Engineer: The target is a hemerythrin HHE cation binding domain-containing protein from Hyphomicrobiales.

Target sequence: MSTSARQGAGSGGDGSGPACENPAACPIETGCIGGRYLPCIDVVRAHEHKLKVCDALEAIADDLPSRVDRLQCLVVASYLVPLLRECHRFEEETVFPAYARSRGTGAVLDRLKGEHLIDEGAADDLTDLLLQTGRGRPIENPEAFGYMLRAFFESARRHVAFERDHVLPAIIACRGGAEAG

Starting nanobody: QVQLQESGGGLVQPGSSLRLSCAASGFTFSDYNMHWVRQAPGKGPEWVSIILYVDDVTNYATSVKGRFSISRDNPSKTLYLQMNSLRPEDSAVYYCARAEFTNFSGGNIYAEYPYRGQGTQVTVSS

Modelled complex:
Amino acid sequence: MSTSARQGAGSGGDGSGPACENPAACPIETGCIGGRYLPCIDVVRAHEHKLKVCDALEAIADDLPSRVDRLQCLVVASYLVPLLRECHRFEEETVFPAYARSRGTGAVLDRLKGEHLIDEGAADDLTDLLLQTGRGRPIENPEAFGYMLRAFFESARRHVAFERDHVLPAIIACRGGAEAG
Amino acid sequence: QVQLQESGGGLVQPGSSLRLSCAASGFTFSDYNMHWVRQAPGKGPEWVSIILYVDDVTNYATSVKGRFSISRDNPSKTLYLQMNSLRPEDSAVYYCARAEFTNFSGGNIYAEYPYRGQGTQVTVSS
Repeated sequence: MSTSARQGAGSGGDGSGPACENPAACPIETGCIGGRYLPCIDVVRAHEHKLKVCDALEAIADDLPSRVDRLQCLVVASYLVPLLRECHRFEEETVFPAYARSRGTGAVLDRLKGEHLIDEGAADDLTDLLLQTGRGRPIENPEAFGYMLRAFFESARRHVAFERDHVLPAIIACRGGAEAG
Repeated sequence: QVQLQESGGGLVQPGSSLRLSCAASGFTFSDYNMHWVRQAPGKGPEWVSIILYVDDVTNYATSVKGRFSISRDNPSKTLYLQMNSLRPEDSAVYYCARAEFTNFSGGNIYAEYPYRGQGTQVTVSS
């Protein structure tokens, strides 16, 4: 994803941003600490992308069987798996290591990585059905298709909510606590 | 590194046609949906058209539908925009862009096209 999170390259106010020591001037929530890019902002952006895909899938599910938009199915099919893999790679390479520095490795991160694998497998299955639907093939079992769509986006929404409630605060608290003074 | 380079713009009279080209490199062109977007002086960016990598399915902004045609040639990694029946309101800098999902819903937010070229100027003057 071209707008996915990246580690910032800046340092202090001279052109490279050091860690911000003044919370009022450079709060973690704004994503700027002395010109440095922070993972918490990119986590929010990654979550927004996943939630927008969930909204698109819900719209498709709501329109089954007779009002389904075939173009929308093709568009979602073309983005679903690449979006998830990019978001999950970013989280596993950048976000989860930051969480581990605060809370250690263990069951929480293992669970979240497991959910990533499950969601990617479900997304592969949905992509096949979305492609068939968008190409004009009859929807053989709309009830089952609708169930698969809803199971996926509800699971993805719960996954995002968990990360926002438990992972993001641990990253913020670690940075804020380390620089409290 | 993703690179996109637009060409084919120019100064033309109303009712004329132009064909814009966009040369792509640095990514697997055939795996991505592609957009044309445009920006007129003093205005925000406007989405023009999309072509999907799936079956080359296309869609257009209402303002250009029936007059513009998007196409792609995957072997040459080139995106095209055929613009017919040009009007003064079509005057803008035209950009090709590699699609993001957030652009799908018809959002014409220029800042959400991080992979775009330098643009090519189209001026339609009576």

Analyst: Every structure and every change in binding described here is a prediction, with nothing measured.

Engineer: The first candidate swaps N33→P/L52→N, in the nanobody's CDR1 and CDR2. What happens?

Analyst: Predicted affinity falls, so the starting design remains the parent, the best so far. Binder N33 hydrogen-bonds to target S78, and binder L52 rests against target L74. Proline cannot make that bond and asparagine is a poor partner for leucine, so either could be responsible. The candidate has no reliable pose to inspect.

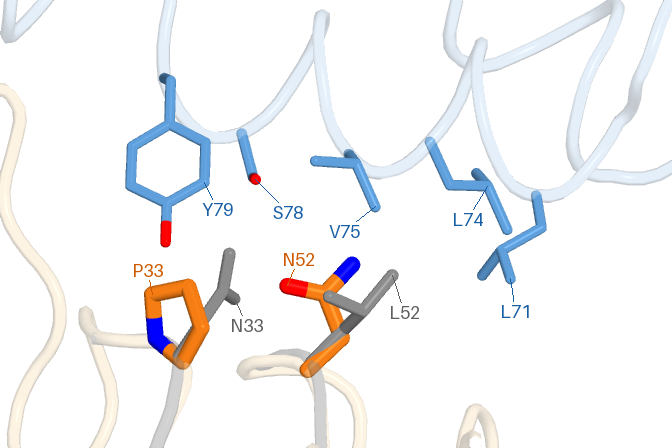
N33→P/L52→N is overlaid on the parent's pose near target L74 and S78, with old side chains gray, new ones orange and target residues blue. Throughout, dashed lines are the polar contacts of just the one model drawn; the description keeps to bonds found in a majority of the models.

Engineer: What about Y53→N/F101→Y, in CDR2 and CDR3?

Analyst: Predicted affinity decreases sharply, and the binder's placement becomes uncertain. In the parent, Y53 hydrogen-bonds to the backbone of target S78, while F101 lies against target K52, V53 and Y79. Asparagine may be too short, or the added hydroxyl at 101 may fit badly.

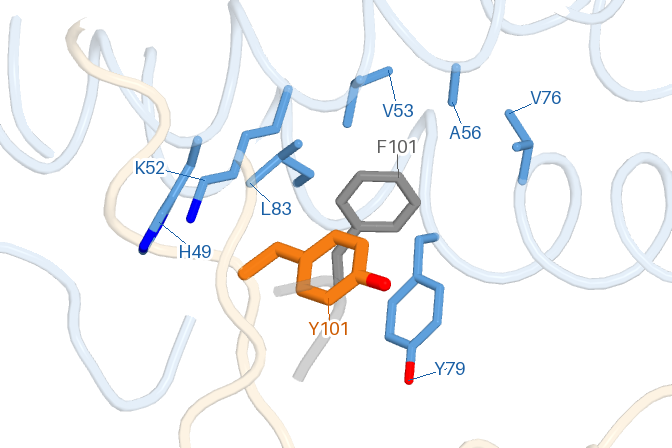
F101→Y is laid onto the parent's pose among target K52, V53 and Y79.

Engineer: And A99→V/E100→S, both in CDR3?

Analyst: Predicted affinity is about unchanged, and the parent stays. Binder A99 sits against target Y79, whereas valine makes a backbone hydrogen bond with it in a shifted pose. Position 100 trades a glancing contact with Y79 for one with target H49, and binder N33 also meets Y79, with no evident net benefit.

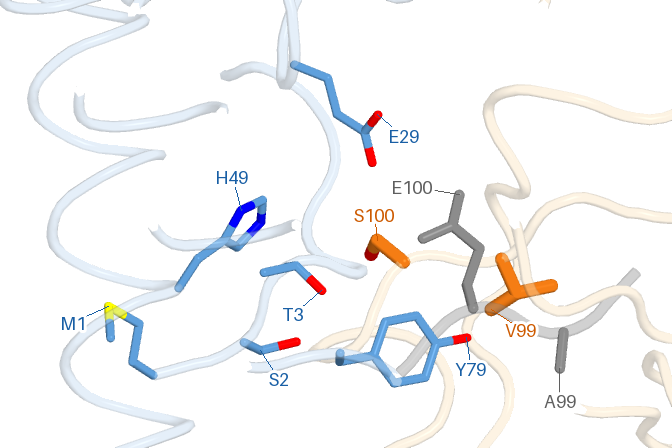
A99→V/E100→S is shown with target H49 and Y79.

Engineer: What does N33→Y do alone?

Analyst: It brings a large fall in predicted affinity, and no dependable pose emerges. A bulky ring probably cannot fit where the small amide bonds to target S78.

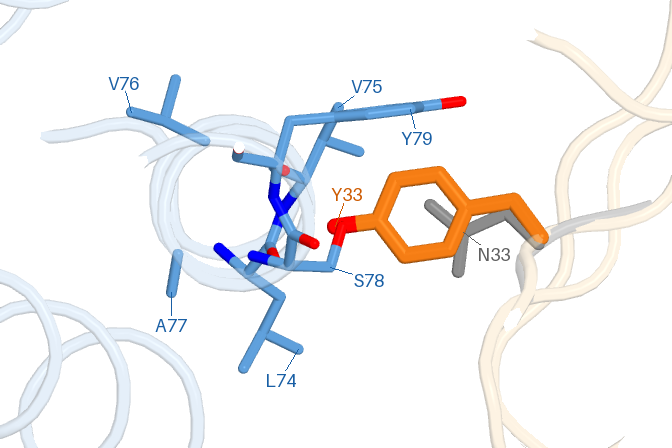
N33→Y is superimposed on the parent's pose beside target S78 and Y79.

Engineer: How does N59→G/E100→R fare, in CDR2 and CDR3?

Analyst: Predicted affinity rises, making this the parent. The contacts don't explain why: glycine only grazes target L71, where asparagine rested against it, and arginine, like the glutamate before it, hardly reaches target Y79. The pose shifts, and binder F104 loses target V75.

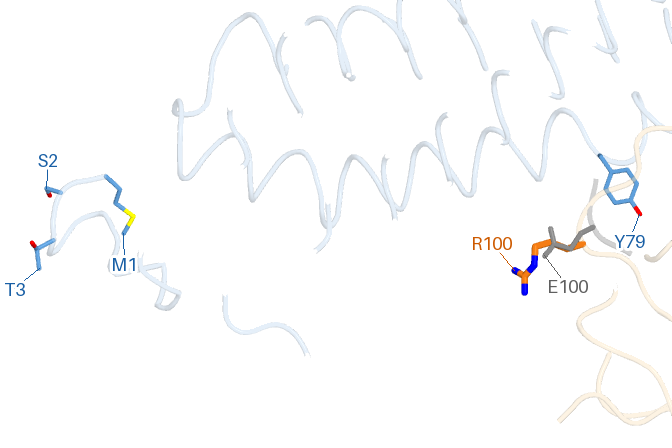
E100→R appears with target Y79 and the target's first residues, M1, S2 and T3.

Engineer: Next is Y53→P/A99→S.

Analyst: Predicted affinity falls steeply, with no trustworthy pose. Binder Y53 both leans on target S78 and bonds to its backbone, while binder A99 only skims target Y79. Proline removes the aromatic ring and constrains the loop, making it the likelier cause, though the swaps aren't separated.

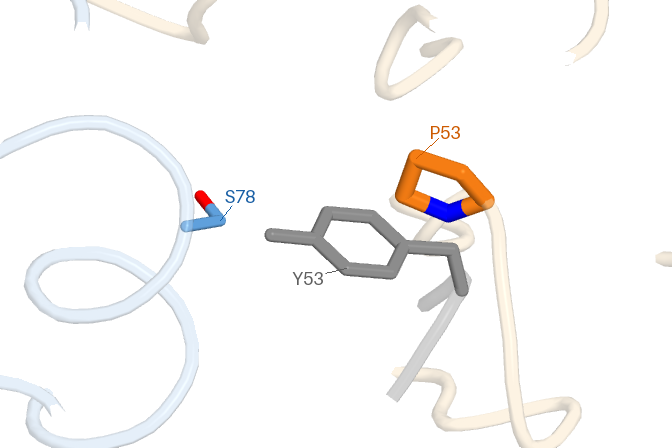
Y53→P is shown beside target S78.

Engineer: What comes of D55→Q/S105→Q, in CDR2 and CDR3?

Analyst: A large decrease in predicted affinity, and the complex cannot be modelled with confidence. Binder D55 forms a salt bridge with target R135, whereas binder S105 just brushes target Q72. Losing the negative charge at 55 is a plausible cause.

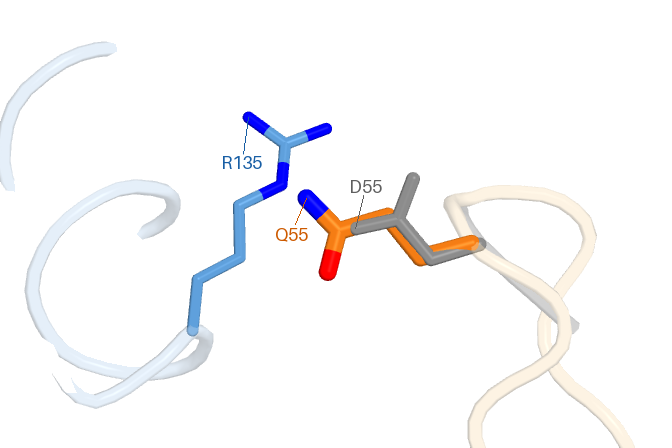
D55→Q is overlaid on the parent's pose next to target R135.

Engineer: And N103→E/P114→D, both in CDR3?

Analyst: Predicted affinity increases greatly, and both swaps carry forward. Binder N103 scarcely reaches target A56 and Q72, but the longer glutamate settles against A56. As the pose shifts, binder N33 gains a hydrogen bond to target Y79, and binder F101 and F104 pick up target H49 and V75, respectively. Position 114 has no stable target contact before or after, but it could influence the loop's shape, so neither swap gets sole credit.

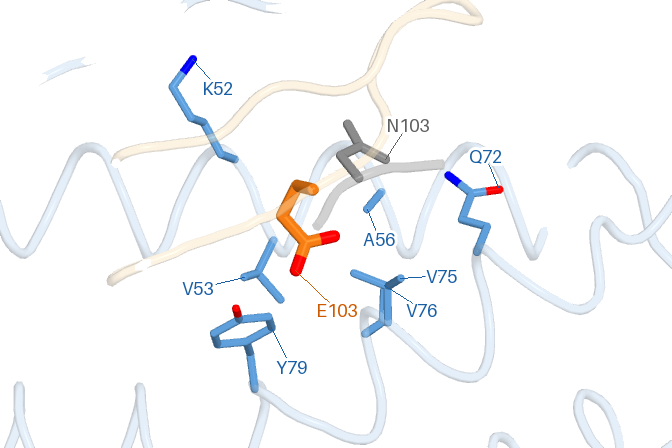
N103→E is shown among target K52, A56 and Q72.

Engineer: How about N33→V/F104→N?

Analyst: Predicted affinity falls far below the parent's, and the pose is unresolved. Binder N33 now bonds to target S78 and Y79, which valine's side chain cannot do. Binder F104 covers target L71, Q72 and V75, a largely nonpolar patch that probably suits asparagine poorly. Either loss could matter.

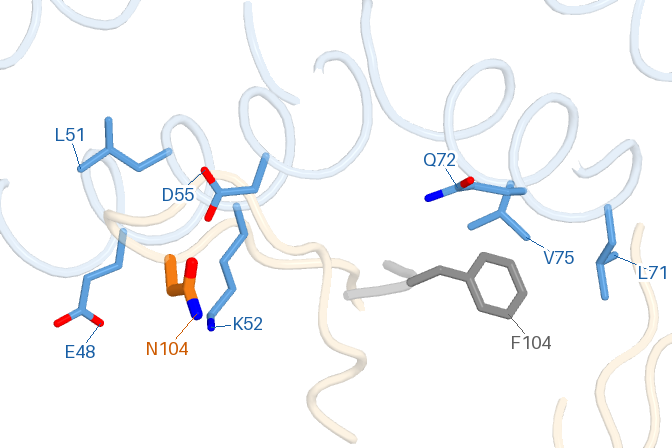
F104→N is laid onto the parent's pose near target L71, Q72 and V75.

Engineer: What about N33→S/G107→D, in CDR1 and CDR3?

Analyst: Predicted affinity decreases markedly. Neither new residue keeps a lasting contact with the target. Binder G107 only grazed target M1, so the lost bonds to target S78 and Y79 look more important. Serine is polar, but may be too short to replace asparagine.

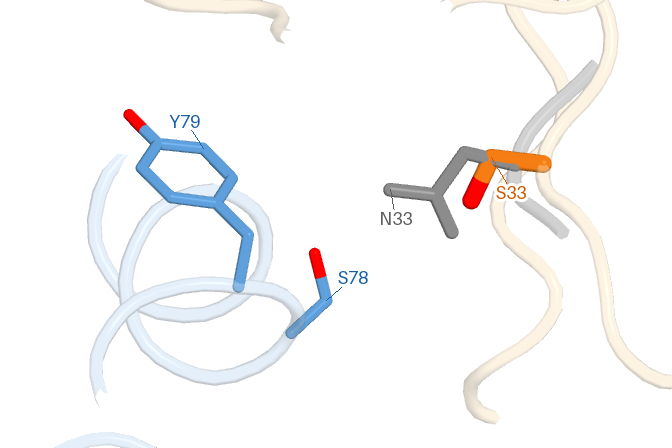
N33→S appears beside target S78 and Y79.

Engineer: Then V54→S/N108→F, in CDR2 and CDR3?

Analyst: There is a steep fall in predicted affinity, without a reliable pose. Binder V54 makes a hydrophobic contact with target L131, which serine would probably weaken. Binder N108 has only a faint contact with target M1, though a large ring there could cause trouble of its own.

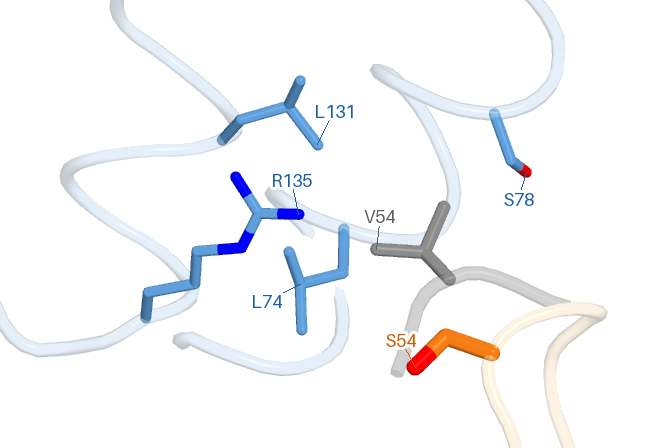
V54→S is superimposed on the parent's pose near target L131 and R135.

Engineer: What does the single swap E112→N do in CDR3?

Analyst: Predicted affinity decreases sharply. Binder E112 lies against target R6 and H49, with a salt bridge to the first and a hydrogen bond to the second. Asparagine keeps only the hydrogen bond. Binder F101 also loses target K52 and V53, and binder F104 loses target L71. New salt bridges from binder R100 to target E86 and binder E103 to target K52 don't compensate, suggesting that the glutamate helps seat the whole loop.

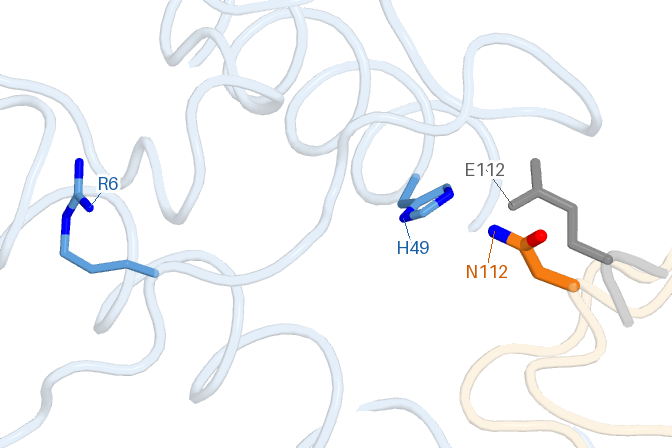
E112→N is shown with target R6 and H49.

Engineer: And D55→E/A99→I?

Analyst: Predicted affinity falls a long way, leaving no credible pose. Glutamate keeps the charge, but its extra length may spoil the salt bridge to target R135. Alternatively, isoleucine may crowd target Y79, which alanine only skims, although valine at 99 was tolerated in an earlier pair.

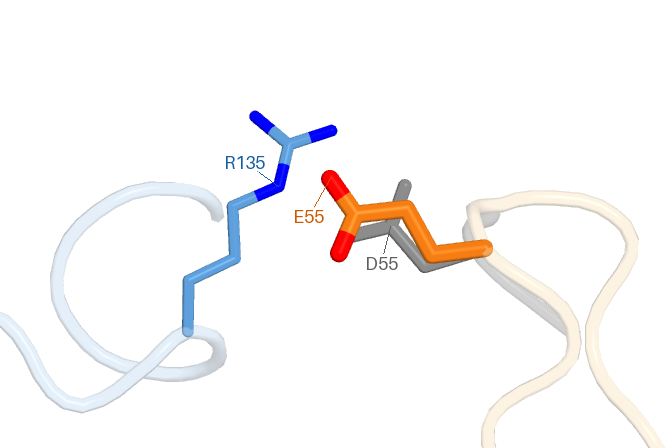
D55→E is overlaid on the parent's pose beside target R135.

Engineer: What happens with T102→A, in CDR3?

Analyst: Predicted affinity rises substantially, and this becomes the parent. Threonine contacts target V75 and Y79 and hydrogen-bonds to the latter, while alanine simply rests against Y79. In the shifted pose, binder H35 bonds to Y79, binder A99 closes against it, and binder R100 meets target H49. Binder F101, F104 and Y110 lose target H49, V75 and K52, respectively. The smaller, nonpolar side chain seems to let the binder fit better around Y79.

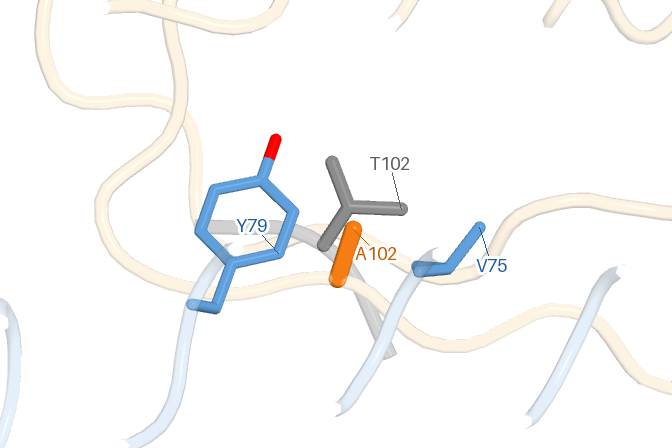
T102→A appears with target V75 and Y79.

Engineer: How does E103→W compare?

Analyst: Predicted affinity decreases. Glutamate sits against target A56 and hydrogen-bonds to target Q72, whereas tryptophan leans on target K52. The pose moves, and binder F101 and E112 gain contacts with target H49, but binder H35 and Y53 lose their hydrogen bonds and binder L52 loses target V75. The bulky ring may displace the binder.

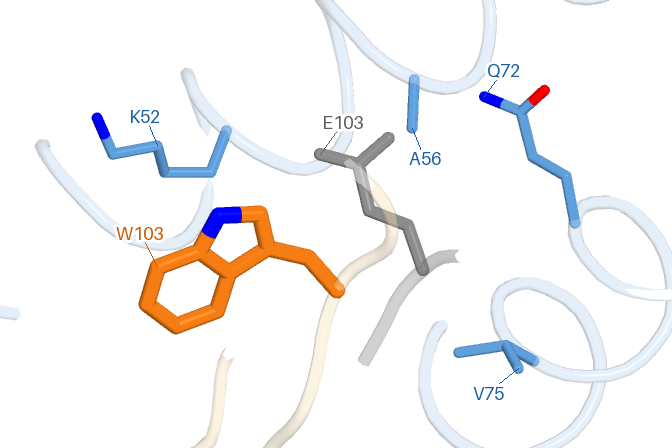
E103→W is shown among target K52, A56 and Q72.

Engineer: And A102→S?

Analyst: The fall in predicted affinity is large. Serine still touches target Y79, but the pose shifts, binder H35 and A99 lose their contacts with that tyrosine, and binder F104 leaves target D69. Binder Y110 regains target K52 and binder E112 bonds to target H49, without making up the difference. Since serine and threonine both trail alanine, a hydroxyl here is probably unwelcome.

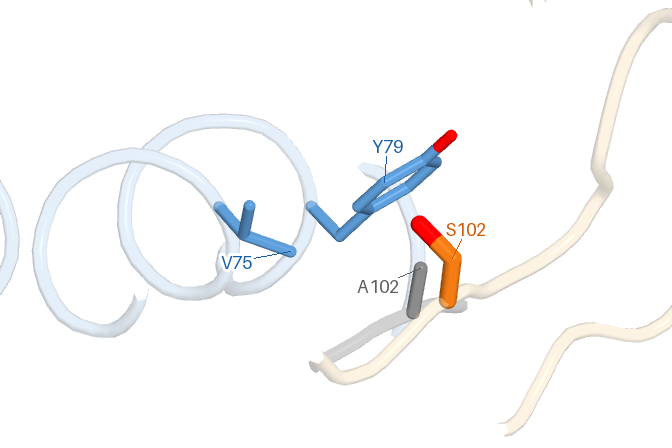
A102→S appears beside target V75 and Y79.

Engineer: Which candidate ranks highest overall?

Analyst: The one carrying N59→G/E100→R/T102→A/N103→E/P114→D. Its predicted affinity is far above the start's, and its interface is modelled with confidence.

Final sequence: QVQLQESGGGLVQPGSSLRLSCAASGFTFSDYNMHWVRQAPGKGPEWVSIILYVDDVTGYATSVKGRFSISRDNPSKTLYLQMNSLRPEDSAVYYCARARFAEFSGGNIYAEYDYRGQGTQVTVSS

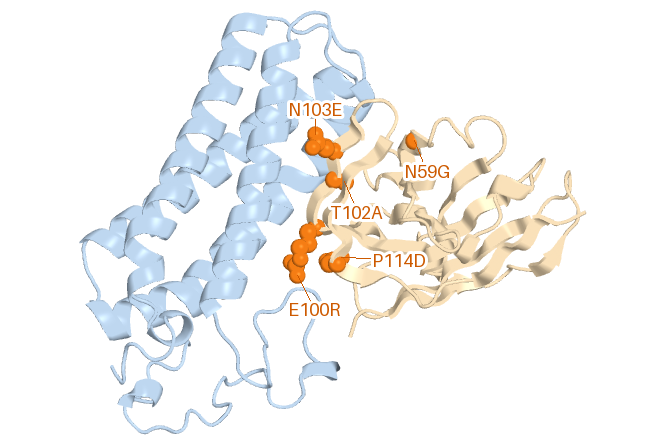
The final complex has the target in pale blue and the binder in pale orange, with side chains that differ from the start as orange spheres.

Engineer: So what does this target want from a binder?

Analyst: The predictions favor a close fit around Y79 on the target's helical surface, supplied by binder N33, H35, A99, F101 and A102. Single swaps give the clearest preferences: a small nonpolar residue at 102, asparagine over a bulky ring at 33, and glutamates at 103 and 112, which in the final model bond to target Q72 and pair with target K52, respectively.

Paired swaps and modelled contacts suggest the rest less firmly. They favor hydrophobic residues at binder 52 and 54 against target L74 and L131, tyrosine at 53 for the backbone of target S78, and phenylalanines at 101 and 104. Charges are matched too, with binder D55 facing target R135 and binder R100 facing target E86.

The predictions argue against a hydroxyl at binder 102, large rings at 33 or 103, and a neutral amide at 112. More tentatively, they disfavor proline at 33 or 53, replacing the aspartate at 55, and polar substitutes at the hydrophobic contacts.